Researcher: The target is the multiple antibiotic resistance protein MarA from Actinomycetes: MAAAGPVAADARHVLADLLYWVDERLHEPLTAPDLARRANMSTRNLTRRFTATTGVTPLRWLHTRRIHRARELLETTDDSIELIASRTGMGTAATLRRHFHRALGVPPDTYRRTFRNPVP

The starting binder is a nanobody: EVQLVESGGGVVQPGGSLRLSCAASGFAIIFFRMSWVRQAPGKGPEWVSSISPASGRTYYADSVKGRFTISRDNSKNTLYLQMNSLRPEDTALYYCAREDYDGFKLDYKSSQGTLVTVSS

Predicted starting complex, target first:
Amino acid sequence: MAAAGPVAADARHVLADLLYWVDERLHEPLTAPDLARRANMSTRNLTRRFTATTGVTPLRWLHTRRIHRARELLETTDDSIELIASRTGMGTAATLRRHFHRALGVPPDTYRRTFRNPVP
Amino acid sequence: EVQLVESGGGVVQPGGSLRLSCAASGFAIIFFRMSWVRQAPGKGPEWVSSISPASGRTYYADSVKGRFTISRDNSKNTLYLQMNSLRPEDTALYYCAREDYDGFKLDYKSSQGTLVTVSS
């Protein structure tokens, strides 16, 4: 009862399936119509339901998820910034650096170094 | 209304184990990066562990790696922290937190925490 919250049960299952699908495909050029097609909804209906469930639009979620995935890869791998940009759908290292710095306040290289060697 | 309610804290001897729970309402935890944060008396907050949305990749502070395990049960909308091999320095008030997607910040203002005390 209370665990279901404000999200309808059918929308929650469809959106969860969409998120799993997207998380495996972050490297691909995904558009709002692509997400809507995967969810078997119109773009308008997807945006409405997704925002009600998550608080952000599907594309804003996707952008944010890519930055989070980049952060996760910086934390857990030695992949180059170029490889991480490719794996997260950012395209180039320059694009990743710009978006990452804007979101987290530090460059990716600095983030990785600080995370692995925190000042005591 | 977003609410996070922690439970499972208590007093335990060094080397002991505890399992913390965090029941979430007002949102579905699968859509958000969820974290455990702790605050020892007189100190600032310290990040402990996180679990990513969807895929559920897990991350740990160096101080707890190998001893603590974060997990979630999406059907119960509940986050867990299994804490093994507890040490006196693990004594703290433990909070669960949802990452604020717009600001990349942890939001734990909606929770009171659960106290863990490790003493002989």

How does it sit?

Modeller: It has no reliable placement on MarA. Structures and outcomes here all come from computation, not from an assay. Numbering is sequential along each chain, without an antibody scheme, and mutations are always the binder's. Each mutant is built on the best design so far, the reference.

Researcher: Does F31W, in CDR1, bind more tightly than the reference?

Modeller: No, less tightly, by prediction. Neither version settles into a dependable pose, so contacts cannot explain it.

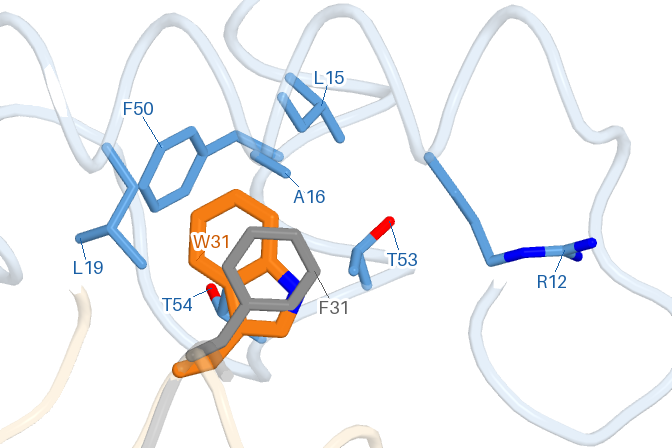
F31W near target L15, L19 and F50, with the old side chain gray, the new one orange and target residues blue. Throughout, dashed lines are the polar contacts of just the one model drawn; the text follows the consensus of the predictions, so the two can differ.

Researcher: Is A28L with F31N bad news for binding?

Modeller: Yes, the prediction is bad news. The placement stays uncertain, and neither mutation can be blamed alone.

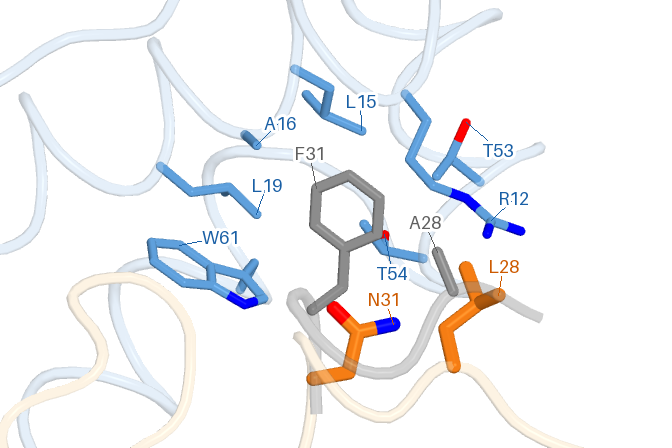
A28L and F31N near target R12, L19 and T53.

Researcher: Does R33Y in CDR1, with S55R in CDR2, reduce binding?

Modeller: No, it increases predicted binding, and both carry forward. A credible pose appears: Y33 lies against MarA's helical H68 and E72, hydrogen bonding to the latter, while R55 forms a salt bridge with target E24. Either or both could account for the gain.

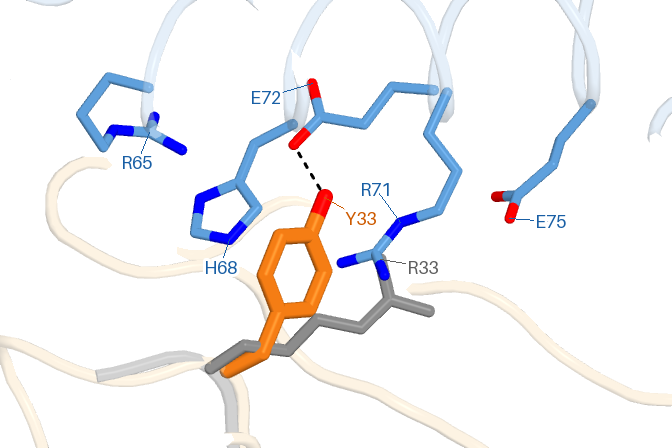
R33Y near target H68, R71 and E72.

Researcher: Claim: A28W with G103N, in CDR3, makes a better binder. Agree or disagree?

Modeller: Agree, it is predicted to bind better, and both are kept. Alanine only grazes target R12, whereas the broad tryptophan ring rests on target R12 and A3. Binder position 103 stays marginal, and binder Y101 loses its packing on target H68. The added surface at 28 may help, but its effect is not isolated.

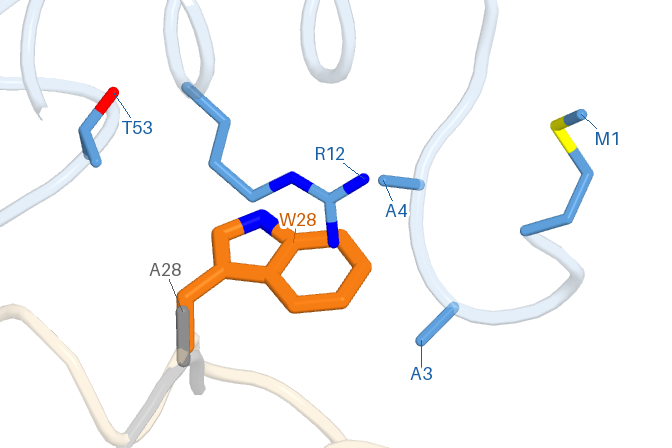
A28W near target A3 and R12.

Researcher: What is the expected outcome of Y59N, at the edge of CDR2?

Modeller: Likely much improved, making this the reference. Tyrosine contacts target E72 and T76, hydrogen bonding to E72; asparagine bonds to target E75 instead. The binder's framework W47 now meets target F115, its A54 backbone bonds to target Y20, and its R57 reaches target R69. The smaller side chain may let the whole face seat better.

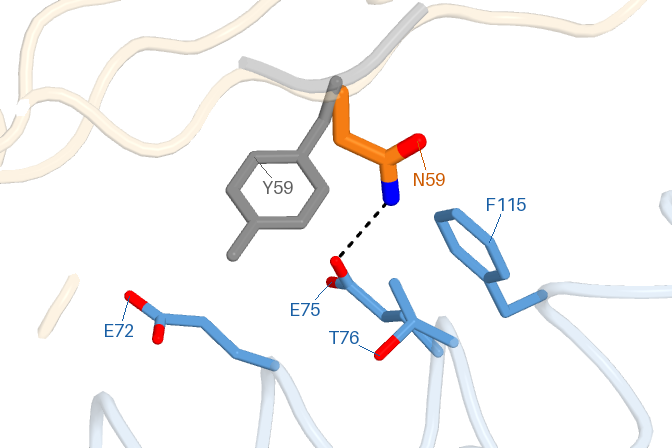
Y59N near target E72, E75, T76 and F115.

Researcher: Does P53E bind more tightly than that reference?

Modeller: No, less tightly in the prediction. Proline rests against target R65, and glutamate adds a salt bridge there and a hydrogen bond to target H68. However, binder Y33 loses its hold on target E72, which may outweigh those gains.

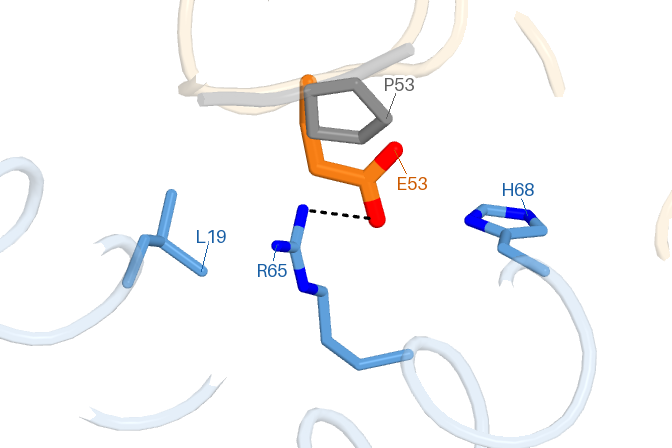
P53E near target R65 and H68.

Researcher: Is F31H with R55K bad news?

Modeller: Yes, very bad news for predicted binding. Lysine preserves the salt bridge to target E24. Histidine keeps target L15, L19 and T53 but loses R12 and A16. A smaller, polar ring probably suits this largely nonpolar patch less well, though the lysine may contribute.

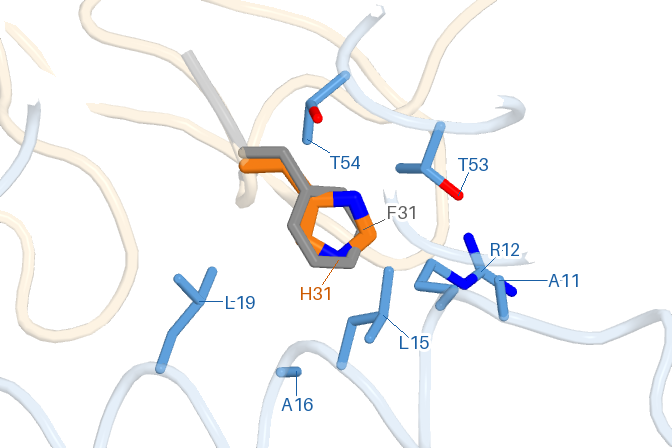
F31H near target R12, L15, A16 and L19.

Researcher: Does Y33F reduce binding?

Modeller: Yes, it reduces modelled binding. The ring still lies on target H68, but both the hydrogen bond and the packing with target E72 vanish. That suggests the tyrosine hydroxyl secures this contact.

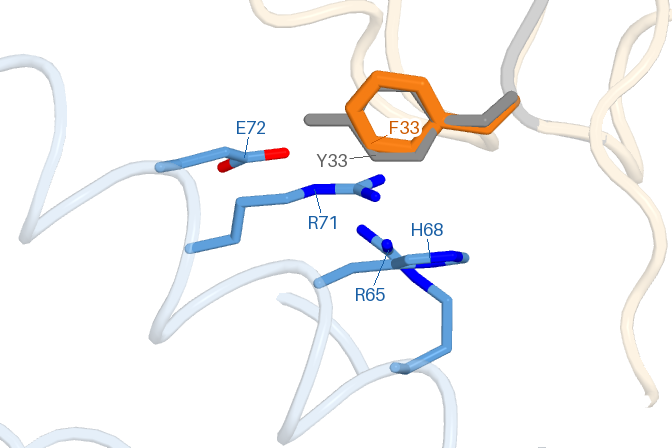
Y33F near target H68 and E72.

Researcher: Claim: S52N with A54Y beats the reference. Agree or disagree?

Modeller: Disagree; it is predicted to bind far worse, with no trustworthy pose. In the reference, binder S52 only brushes target E72, while A54 nestles against target L19 and Y20. Tyrosine may be too bulky there, but the two effects cannot be separated.

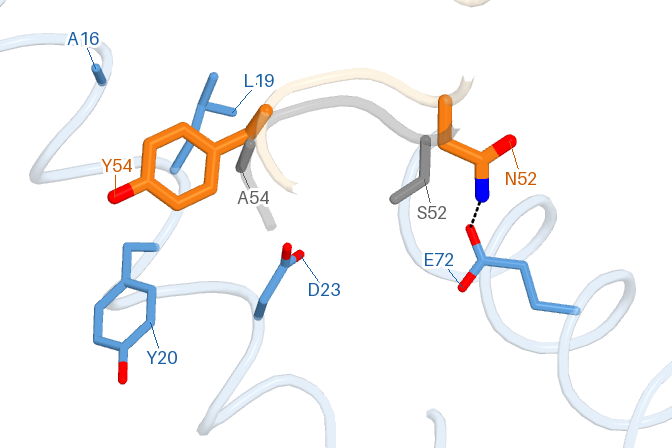
S52N and A54Y near target L19, Y20 and E72.

Researcher: What should we expect from N59Y with N103Y?

Modeller: Likely severely impaired binding. The restored Y59 gives up the hydrogen bond to target E75, and Y103 merely skims target R102 and A103. This fits the earlier preference for asparagine at 59, although both mutations could matter.

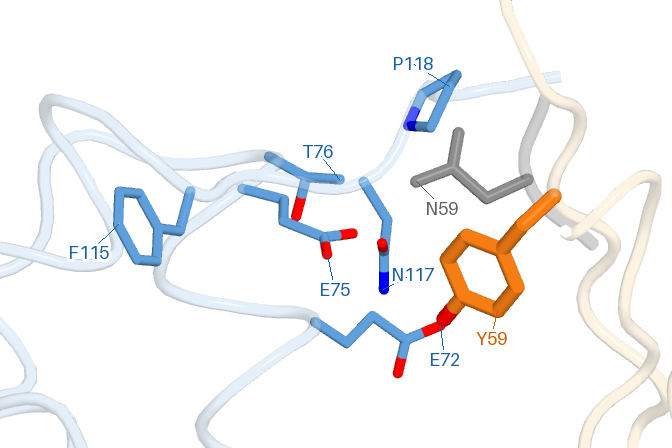
N59Y near target E72, E75 and F115.

Researcher: Does E99Y, in CDR3, bind more tightly?

Modeller: No, far less tightly, as modelled. Glutamate hydrogen bonds to target H68 and pairs with the charge of target R71. Tyrosine keeps a bond to that histidine and adds packing, but the salt bridge goes, as does binder F104's contact with the histidine. Extra bulk seems a poor substitute for charge.

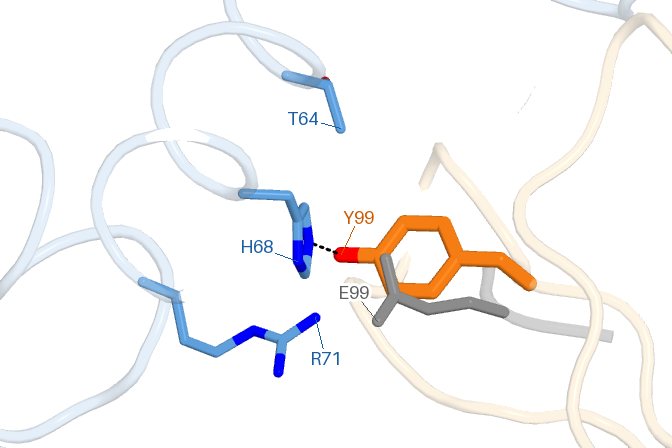
E99Y near target T64, H68 and R71.

Researcher: Is A54M with F104W bad news?

Modeller: Yes, predicted binding falls sharply. Tryptophan touches the same target residues as phenylalanine, and methionine adds target W61. But the pose shifts, and binder Y33, W47 and P53 lose their packing on target E72, F115 and R65, respectively. One or both larger side chains may push the binder out of place.

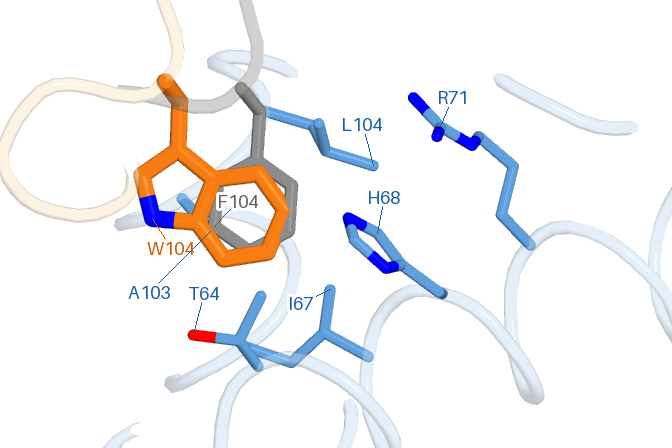
F104W near target T64, I67, H68 and L104.

Researcher: Does S52V with R57E reduce binding?

Modeller: Yes, greatly, in the prediction. Position 52 remains peripheral. R57 packs against target R69 despite their like charges; glutamate loses that packing and sits near another like charge, target E72. Binder N59 also loses its bond to target E75. Reversing the charge may just exchange one repulsion for another.

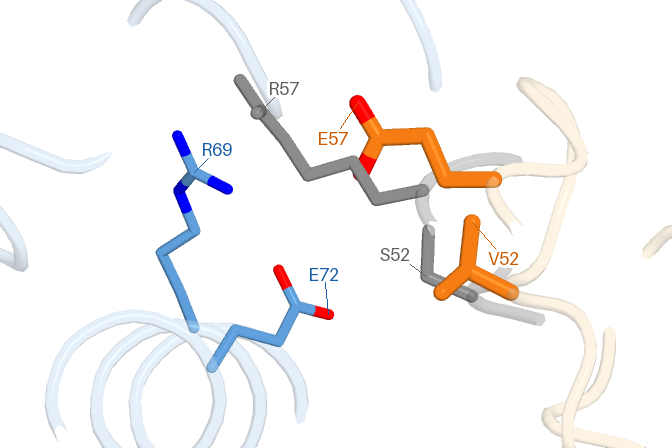
S52V and R57E near target R69 and E72.

Researcher: Claim: R57T with N59Y is a better binder. Agree or disagree?

Modeller: Disagree; computed binding is far worse. Threonine makes no lasting contact, tyrosine bonds to target E72 in place of E75, and binder W47 leaves target F115. This resembles the earlier Y59 arrangement, so threonine cannot be singled out.

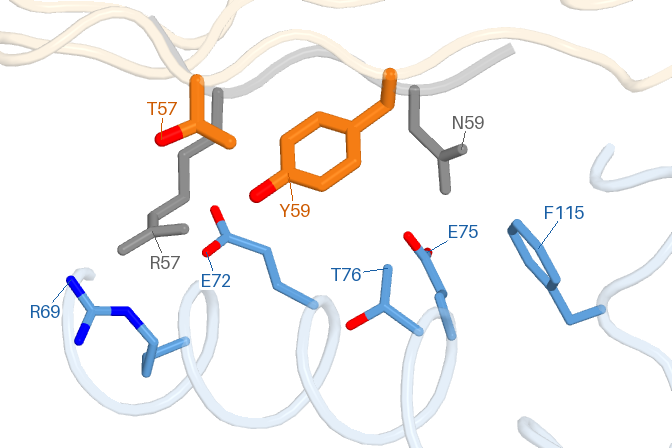
R57T and N59Y near target R69, E72, E75 and F115.

Researcher: What is the expected outcome of R55G with Y101F?

Modeller: Likely heavily impaired, and the pose becomes uncertain. Glycine cannot form the salt bridge to target E24, and phenylalanine lacks the hydroxyl available to Y101 for its bond to target W61. Either loss could be responsible.

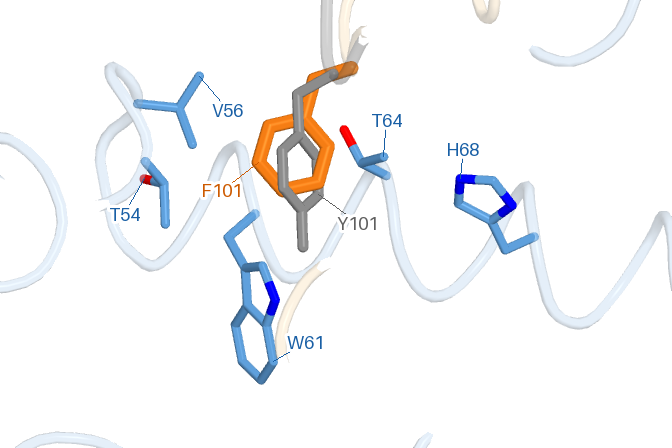
Y101F near target T54, V56, W61 and T64.

Researcher: Does F31M with A54W bind more tightly?

Modeller: No, much less tightly, by prediction. Methionine keeps target L19 but trades its other partners for F50, T54 and W61. Binder position 54 loses its backbone bond to target Y20, and the shifted pose separates binder Y33 from target E72. Bulk at 54 is again a suspect, though never tested alone.

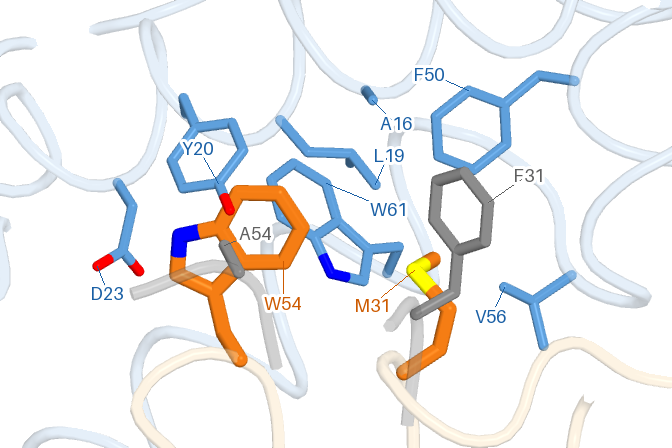
F31M and A54W near target L19, Y20, F50 and W61.

Researcher: Is I30L with P53S bad news?

Modeller: Yes, very bad for modelled binding. Position 30 moves from target Y20 to A16 and L19, and serine replaces proline's packing on target R65 with a hydrogen bond. Despite new contacts elsewhere, binder Y33 loses target E72, as with P53E. Proline's rigidity may help maintain that geometry.

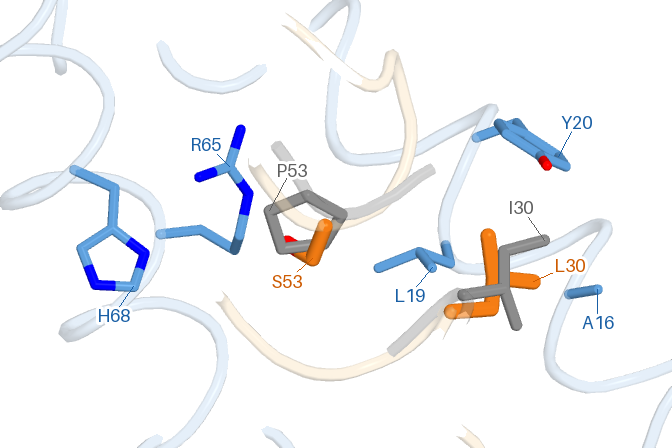
I30L and P53S near target A16, L19, Y20 and R65.

Researcher: Does W28Q reduce binding?

Modeller: No, predicted binding holds, and the reference keeps W28. Glutamine still lies against target R12 and adds a hydrogen bond to it, so an aromatic ring appears unnecessary here.

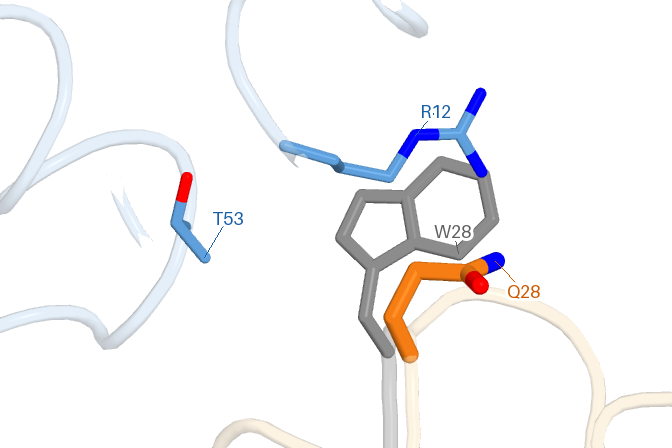
W28Q near target R12 and T53.

Researcher: What should we expect from E99Q?

Modeller: Likely greatly impaired binding. Glutamine touches target H68 without glutamate's hydrogen bond, and a neutral hydrogen bond replaces the salt bridge to target R71. Since size hardly changes, this points, like E99Y, to the negative charge.

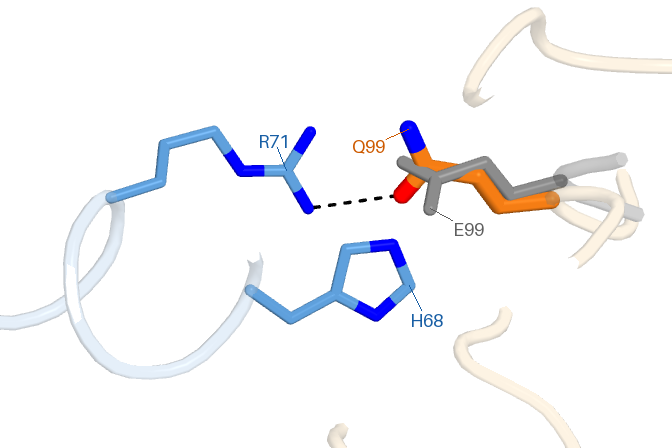
E99Q near target H68 and R71.

Researcher: Which design comes out best overall?

Modeller: The one carrying A28W, R33Y, S55R, Y59N and G103N, with a confidently modelled interface and far better predicted binding than the start: EVQLVESGGGVVQPGGSLRLSCAASGFWIIFFYMSWVRQAPGKGPEWVSSISPARGRTNYADSVKGRFTISRDNSKNTLYLQMNSLRPEDTALYYCAREDYDNFKLDYKSSQGTLVTVSS

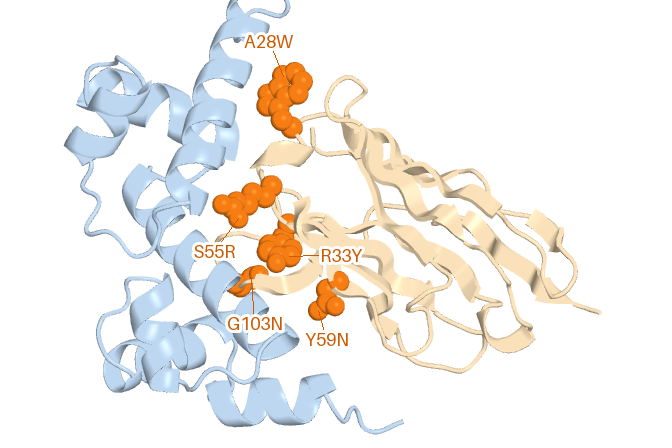
The final complex, with MarA pale blue, the binder pale orange and side chains that differ from the start as orange spheres.

Researcher: What does this target want from a binder?

Modeller: The predictions favor specific polar partners along MarA's helical stretch from H68 to E75. Single mutations give the clearest evidence: a negative charge at binder 99 for target R71, tyrosine at 33 for target H68 and E72, asparagine rather than tyrosine at 59 for target E75, and proline rather than glutamate at nearby 53.

Paired mutations suggest, less firmly, phenylalanine at 31 against target L15, A16 and L19, a small residue at 54 beside target Y20, and a positive charge at 55 for target E24. The binder's aromatic W47, Y101 and F104 supply further packing, while 28 accepts tryptophan or glutamine.

The predictions argue against neutralizing 99, removing the hydroxyl at 33 and, probably, enlarging 54. They also disfavor gaining a local contact at the expense of established ones elsewhere on the interface.